# A minibinder against the restart primosome assembly protein PriC

The binder covers a broad surface of PriC from Pasteurellaceae, running from the N-terminal helices across a long loop to the C-terminal helices. Aromatic and aliphatic patches lie among many basic side chains and a few acidic ones.

Target sequence: MTNFTQSILEKCTIFAPYLTHKVQISSVLFQLSEGQVADFLQEIEKTCQLVTEQSQPLYTAFYAKRLVEQFDLLNKVVKNLQNAKNTKMPNFKSNYRFAKNLAYLPACKKREEYHKALRALNEKISWLIEQAQQSQTAELKNYFEAQIAETEYRKQKCLIAIEELSGKEN

Starting binder, with 74 residues and three helices: MSSIESIRDEAKEMFESSLAGLEKGDIEKAIEFYPELEFFAFKADVSDDDDDRYDSFYIDLAIEILKQILRNFR

Computed backbone of the complex, before any changes:
Amino acid sequence: MTNFTQSILEKCTIFAPYLTHKVQISSVLFQLSEGQVADFLQEIEKTCQLVTEQSQPLYTAFYAKRLVEQFDLLNKVVKNLQNAKNTKMPNFKSNYRFAKNLAYLPACKKREEYHKALRALNEKISWLIEQAQQSQTAELKNYFEAQIAETEYRKQKCLIAIEELSGKEN
Amino acid sequence: MSSIESIRDEAKEMFESSLAGLEKGDIEKAIEFYPELEFFAFKADVSDDDDDRYDSFYIDLAIEILKQILRNFR
């Protein structure tokens, strides 16, 4: 298994609670039309291998596009399972407004956007800790604790981005 | 105008533009949006959208693909 395939499958852990659920997916993106979510993840893994095996840009682009479309389609199917089971989880809401993009901002404004992101991430971590403490089941507690770890990792990436912006014009 | 384009939809457009560049063999064009996608991943993770966790993972997946393009065709 390549580092690339490993990285992609790590993002597929969002599907972990549904691996044994049976779904129907009628699409040219998958060879199967019916199976467990785990079966469709095996097809995604095969597509990852195809991306890494290409020597030509055209074929790499084809399989790269297929990969993200497979990921997106599987998520839509799993989201329908969540809705059908009436398992809608509480979600963190941020009041911060972000720039539409960074491309046209001076470095000081880019840094301000990352500081807003950092504040929002800290608020999300605090909210997640409270949700985990209030959770009635181990499954619900683990759900929030996994998001704490994910959000801490993204916070570290945000701090690195701030540091990279901060030195040059001083 | 009150229509709101989602963070994921904008990131998808940037990624599709990167793939179009790759299809033409233009590696510089293929990785043009890499820094902007990283910012969009932060925005997705903390947005008030219902799908913010999925949207951030989608963008992270796109970023990993762009890294792989660099490894293959640098």

All structures and binding effects described here are computed, not measured. In each round, a script mutates the template, meaning the best design so far. Mutations are always in the binder, and the template stays the same unless a variant outperforms it.

## The binder's helices and interhelical loop

Round 1 puts glutamate in place of Pro35 and leucine in place of Ile69, and is predicted to weaken binding. Position 35, in helix 2, has no stable partner before or after. In helix 3, Leu69 rests against PriC Thr60, which isoleucine only grazes, but binder Leu22 loses its hold on PriC Pro57, Thr60 and Ala61. That loss may outweigh the gain.

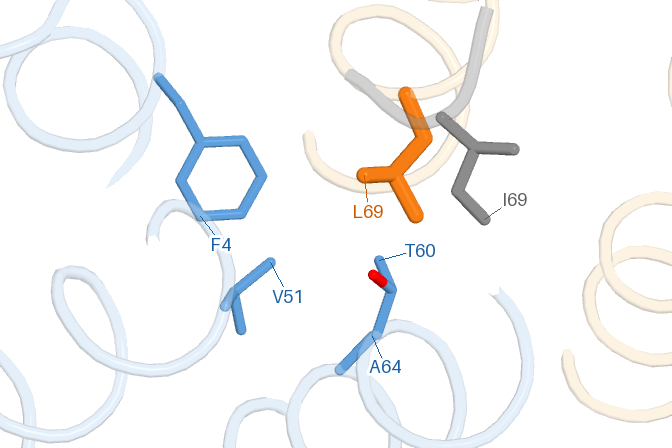
Leucine in place of Ile69 near PriC Thr60 and Ala64, with the old side chain gray, the new one orange and target residues blue. Only one of the repeated predictions is pictured each time, with dashes for its possible hydrogen bonds; a bond that most other predictions lack is treated as absent in the text.

Round 2, with histidine in place of Leu19 and arginine in place of Tyr54, is predicted to be strongly deleterious. In the template, Leu19 of helix 1 lies against PriC Lys65, while Tyr54 of helix 3 meets PriC Phe71 and Asn75 and hydrogen-bonds to PriC Asp72. The variant cannot be placed reliably on the target, so its contacts offer no explanation.

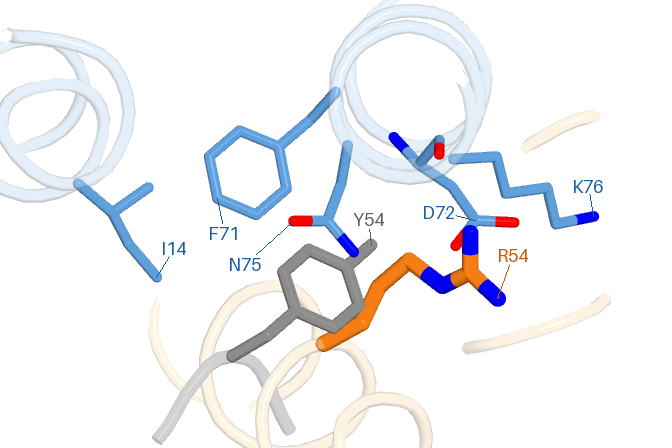
Arginine in place of Tyr54, overlaid on the template's pose near PriC Phe71, Asp72 and Asn75.

In round 3, serine in place of Glu16 and aspartate in place of Arg53 are expected to hurt. Position 16 makes no lasting contact either way. The loop residue Arg53 touches PriC Gln147 and forms a salt bridge with PriC Glu150. Aspartate, shorter and opposite in charge, keeps neither interaction, which probably explains the decline.

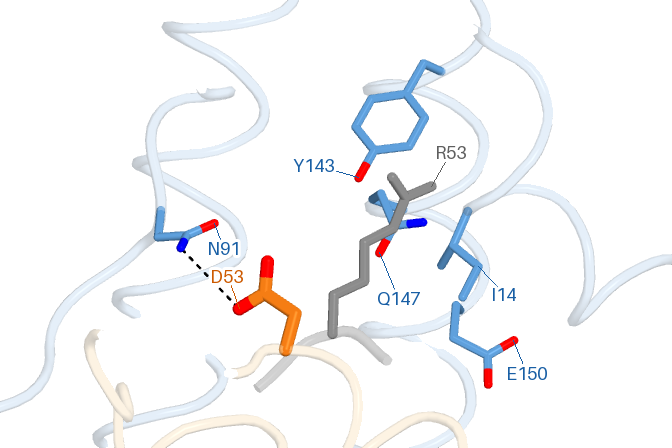
Aspartate in place of Arg53, with PriC Asn91, Gln147 and Glu150.

Round 4 introduces alanine in place of both Ser56 and Phe73, and by the model the variant is less likely to bind. Helix 3 loses the serine's hydrogen bond to PriC Arg154 and the ring's packing against PriC Ser55, Gln56, Pro57 and Thr60. Either loss could be responsible.

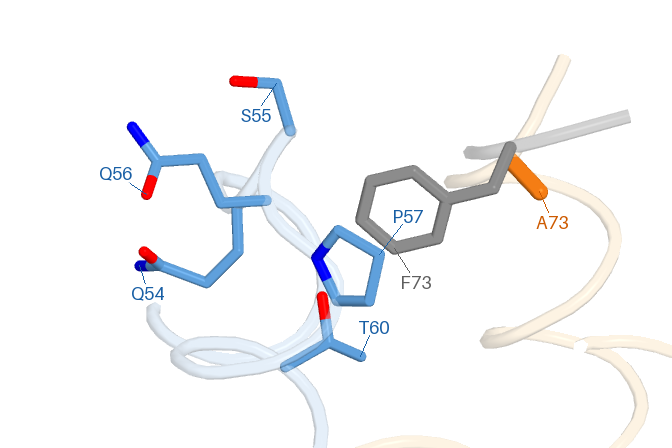
Alanine in place of Phe73, with PriC Ser55, Gln56, Pro57 and Thr60.

Tyrosine in place of both Phe39 and Lys43, in round 5, is predicted to be damaging. On helix 2, Tyr39 retains contact with PriC Leu102 and Tyr114 but gives up PriC Phe98 and Glu113. Tyr43 still meets PriC Phe98, yet lacks the lysine's hydrogen bonds to the backbone of PriC Ala99 and Lys100. A flexible amine may suit this target loop better than a ring.

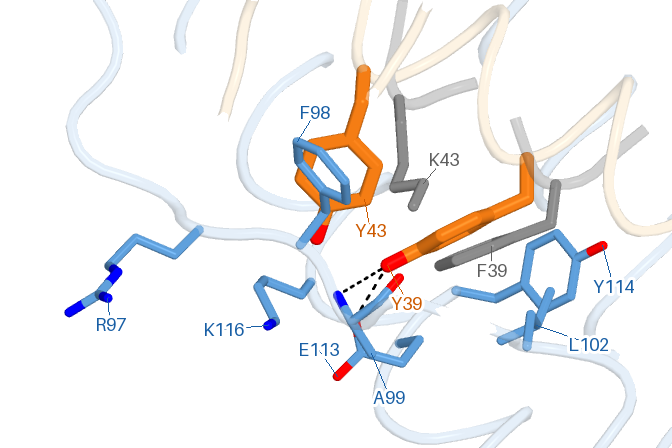
Tyrosine in place of Phe39 and Lys43, with PriC Phe98, Ala99, Leu102 and Tyr114.

Round 6 combines glutamate in place of Arg8 with proline in place of Asp52, and is predicted to weaken binding greatly. The salt bridges from Arg8 to PriC Asp72 and from Asp52 to PriC Lys124 disappear. Binder Arg53 also separates from PriC Gln147 and Glu150, suggesting that proline distorts the loop.

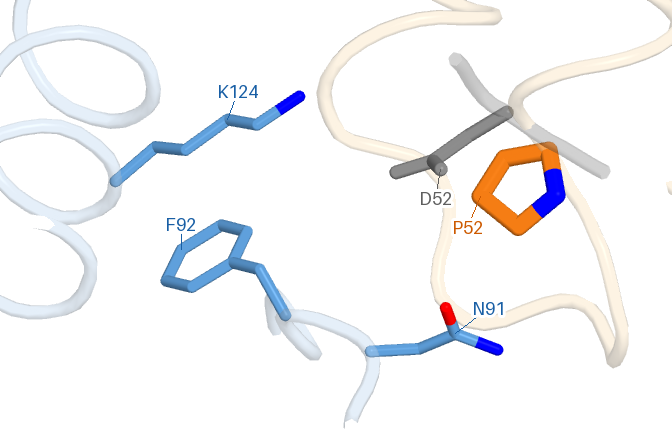
Proline in place of Asp52, with PriC Asn91, Phe92 and Lys124.

With isoleucine in place of both Phe39 and Ala41, round 7 is expected to hurt considerably. Of the phenylalanine's partners, Ile39 keeps only PriC Tyr114. Ile41 gains packing against PriC Arg154 as binder Phe42 loses it. Branched isoleucine plausibly lacks the ring's reach at 39 and may crowd its neighbor from position 41.

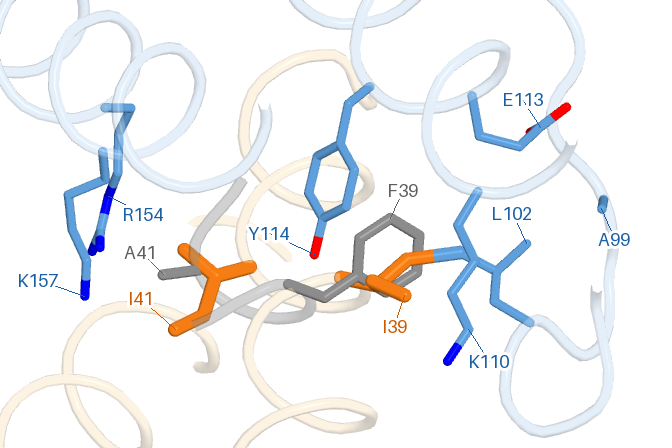
Isoleucine in place of Phe39 and Ala41, with PriC Leu102, Glu113, Tyr114 and Arg154.

Round 8 tests glycine in place of Ala41 and alanine in place of Phe73, a pair predicted to be deleterious. Position 41 only brushes PriC Arg154 in either form, whereas position 73 again leaves the patch around PriC Pro57. The recurrence points to the missing ring, although glycine could also loosen helix 2.

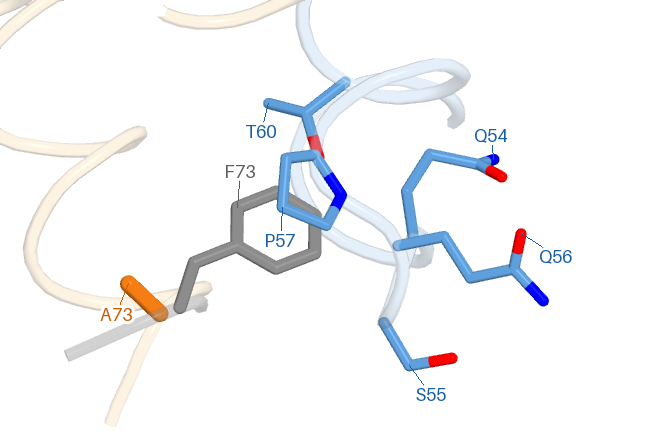
Alanine in place of Phe73, shown with PriC Gln54 through Pro57 and Thr60.

## Around PriC Asp72, Lys79 and the long loop

In round 9, arginine in place of Tyr58 and leucine in place of Ile63 are predicted to strengthen binding. Both lie in helix 3, but position 63 has no persistent target contact. Where Tyr58 touches only PriC Val68, arginine also reaches PriC Phe71 and forms a salt bridge with PriC Asp72. Its long, positively charged side chain is the likelier source of the gain. Binder Lys12 replaces binder Arg8 as another partner of that aspartate, and binder Asp51 and Asp52 lose their salt bridges. Both mutations enter the template.

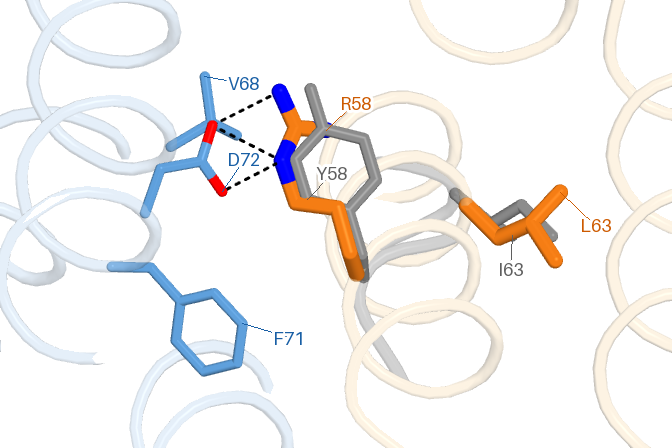
Arginine in place of Tyr58 and leucine in place of Ile63, with PriC Val68, Phe71 and Asp72.

Round 10 places arginine in place of Lys12 and methionine in place of Glu36, leaving the design less likely to bind, by the model. Arg12 preserves the bridge to PriC Asp72, so suspicion falls on position 36. Glutamate there accepts hydrogen bonds from the backbone of PriC Leu102 and Ala103, while methionine merely leans on the latter.

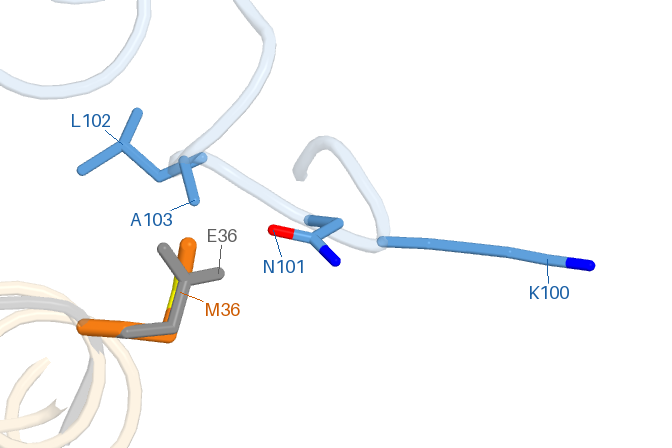
Methionine in place of Glu36, with PriC Asn101, Leu102 and Ala103.

Glutamine in place of Leu22 and tyrosine in place of Asp50 are predicted to be damaging in round 11. Gln22 loses PriC Thr60. Unlike the largely unengaged aspartate, Tyr50 lies against PriC Ile14, Asn75, Val78, Lys79 and Gln82. However, the binder shifts, and its Glu36 loses the hydrogen bond to PriC Leu102. The new packing seems to come at the expense of the existing fit.

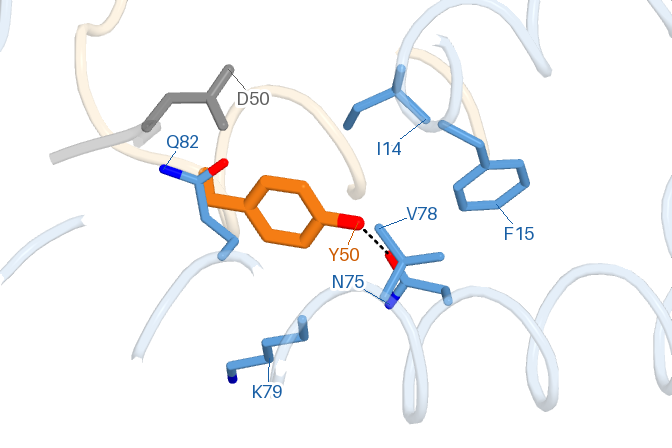
Tyrosine in place of Asp50, with PriC Ile14, Asn75, Val78, Lys79 and Gln82.

## PriC's C-terminal helices and the adjoining surface

Round 12, with methionine in place of Phe39 and asparagine in place of Asp45, is predicted to be highly deleterious. Met39 no longer reaches PriC Glu113 or Tyr114. Asn45 still hydrogen-bonds to PriC Lys124, but a neutral amide cannot reproduce the aspartate's salt bridges with PriC Lys124 and Arg154. Both ring and charge may matter.

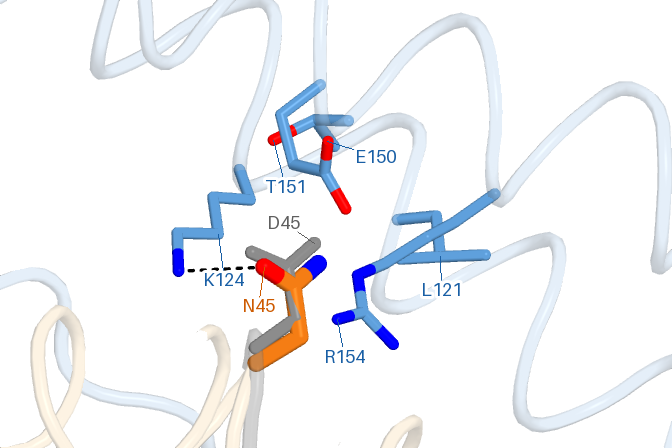
Asparagine in place of Asp45, with PriC Lys124 and Arg154.

In round 13, glycine in place of Ala41 and arginine in place of Tyr54 make the design far less likely to bind, by the model. Gly41 loses a marginal contact with PriC Arg154. Arg54 hydrogen-bonds to PriC Asn75 and Gln82 but abandons PriC Phe71 and Asp72. Together with round 2, this suggests a preference for tyrosine, though neither round isolates it.

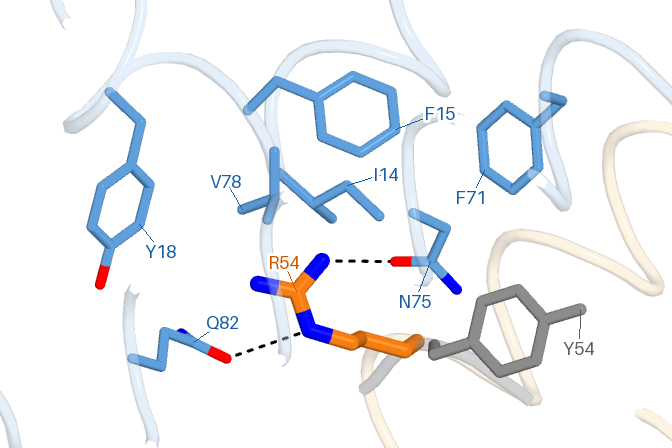
Arginine in place of Tyr54, with PriC Phe71, Asn75 and Gln82.

Round 14 brings arginine in place of Leu19 and tyrosine in place of Asp60, and is expected to hurt badly. Leucine's packing against PriC Ala64 and Lys65 gives way to glancing contacts, perhaps because arginine repels the lysine. Tyr60 touches PriC Lys11 and Arg154 but forfeits the salt bridges to both.

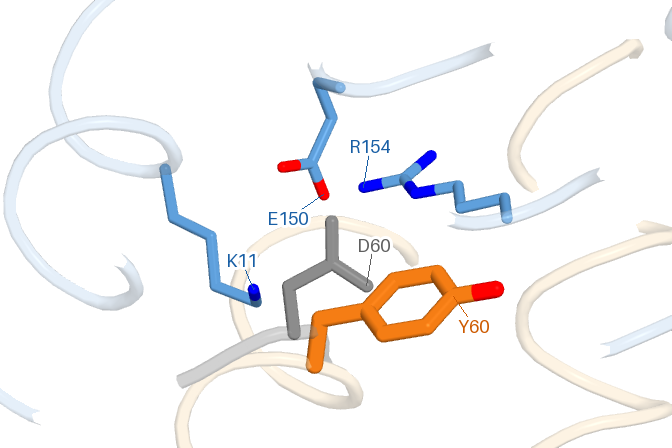
Tyrosine in place of Asp60, with PriC Lys11, Glu150 and Arg154.

Glutamate in place of Pro35 and tyrosine in place of Phe42, in round 15, are predicted to be beneficial. Proline only skims PriC Tyr114, whereas Glu35 meets PriC Leu102 and forms a salt bridge with PriC Lys110. Tyr42 keeps most of the ring's packing and adds a hydrogen bond to the backbone of PriC Cys158. Either could contribute, and both join the template. Glu35 finds no partner in round 1, so its role appears to depend on context.

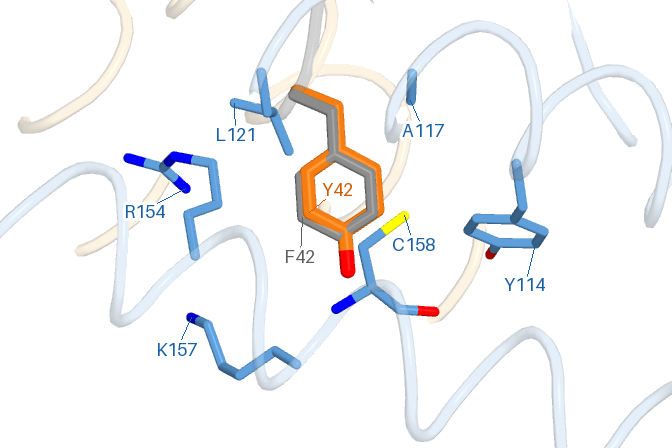
Tyrosine in place of Phe42, with PriC Tyr114, Ala117, Arg154 and Cys158.

Round 16 pairs phenylalanine in place of Tyr42 with aspartate in place of Phe57, and is predicted to weaken binding sharply. The reversion removes the hydrogen bond to PriC Cys158. In helix 3, Phe57 packs against PriC Lys11, Ile14 and Glu150. Asp57 instead pairs with PriC Lys79, which probably cannot repay the lost packing and the negative charge placed near PriC Glu150.

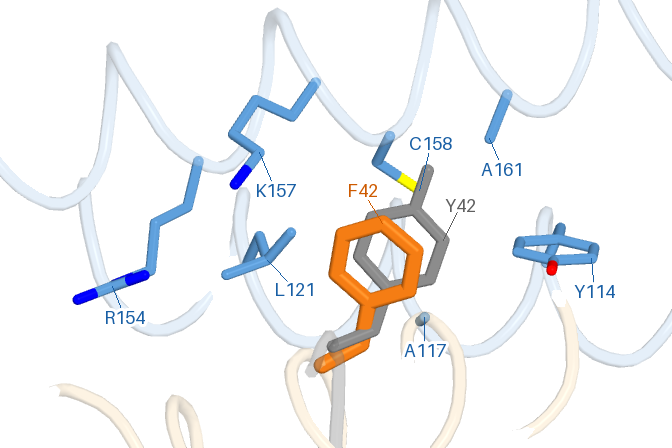
Phenylalanine in place of Tyr42, with PriC Tyr114, Lys157, Cys158 and Ala161.

In round 17, arginine in place of Asp50 and leucine in place of Asp52 are predicted to be severely damaging. The binder loop loses a backbone hydrogen bond from position 50 to PriC Asn91 and a hydrogen bond from Asp52 to PriC Tyr143. A less acidic loop may also be a poorer match for the nearby target lysines.

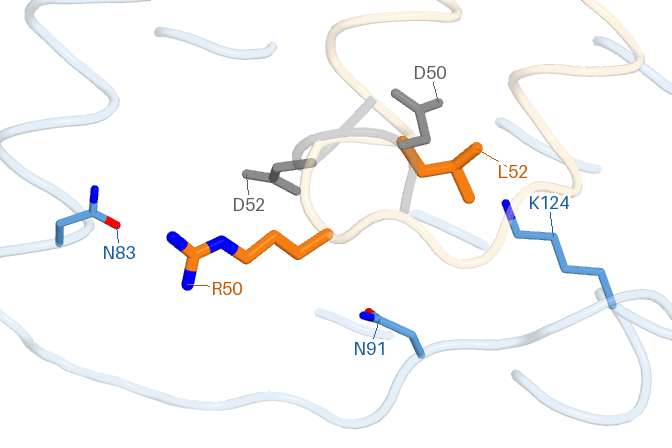
Arginine in place of Asp50 and leucine in place of Asp52, with the template overlaid on the new pose near PriC Asn83, Asn91 and Lys124.

## The whole interface

The best design is the template from round 15: MSSIESIRDEAKEMFESSLAGLEKGDIEKAIEFYEELEFFAYKADVSDDDDDRYDSFRIDLALEILKQILRNFR

It carries Glu35, Tyr42, Arg58 and Leu63. By the model it is far more likely to bind than the starting binder, and its interface is predicted with confidence.

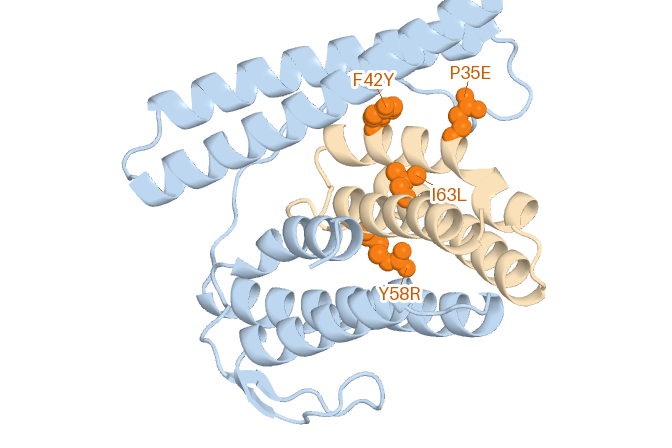
The final complex, with PriC pale blue, the binder pale orange and side chains that differ from the start as orange spheres.

Because mutations come in pairs, preferences at single positions remain inferences. The predictions favor aromatic rings at binder positions 39, 42, 54, 57 and 73, with hydrogen-bonding tyrosines at 42 and 54, and leucines at 19 and 22. They favor acids at 35, 45 and 60, facing PriC Lys110, Lys124, Arg154 and Lys11, and arginines at 53 and 58, facing PriC Glu150 and Asp72. Binder Glu36 and Lys43 suit the backbone of the target's long loop, while the binder's own loop fares best with its aspartates intact.

The predictions disfavor replacing the rings at 39, 54, 57 or 73 with nonaromatic side chains, removing the charges that face PriC Arg154, putting proline at 52, and adding local packing that displaces established contacts elsewhere.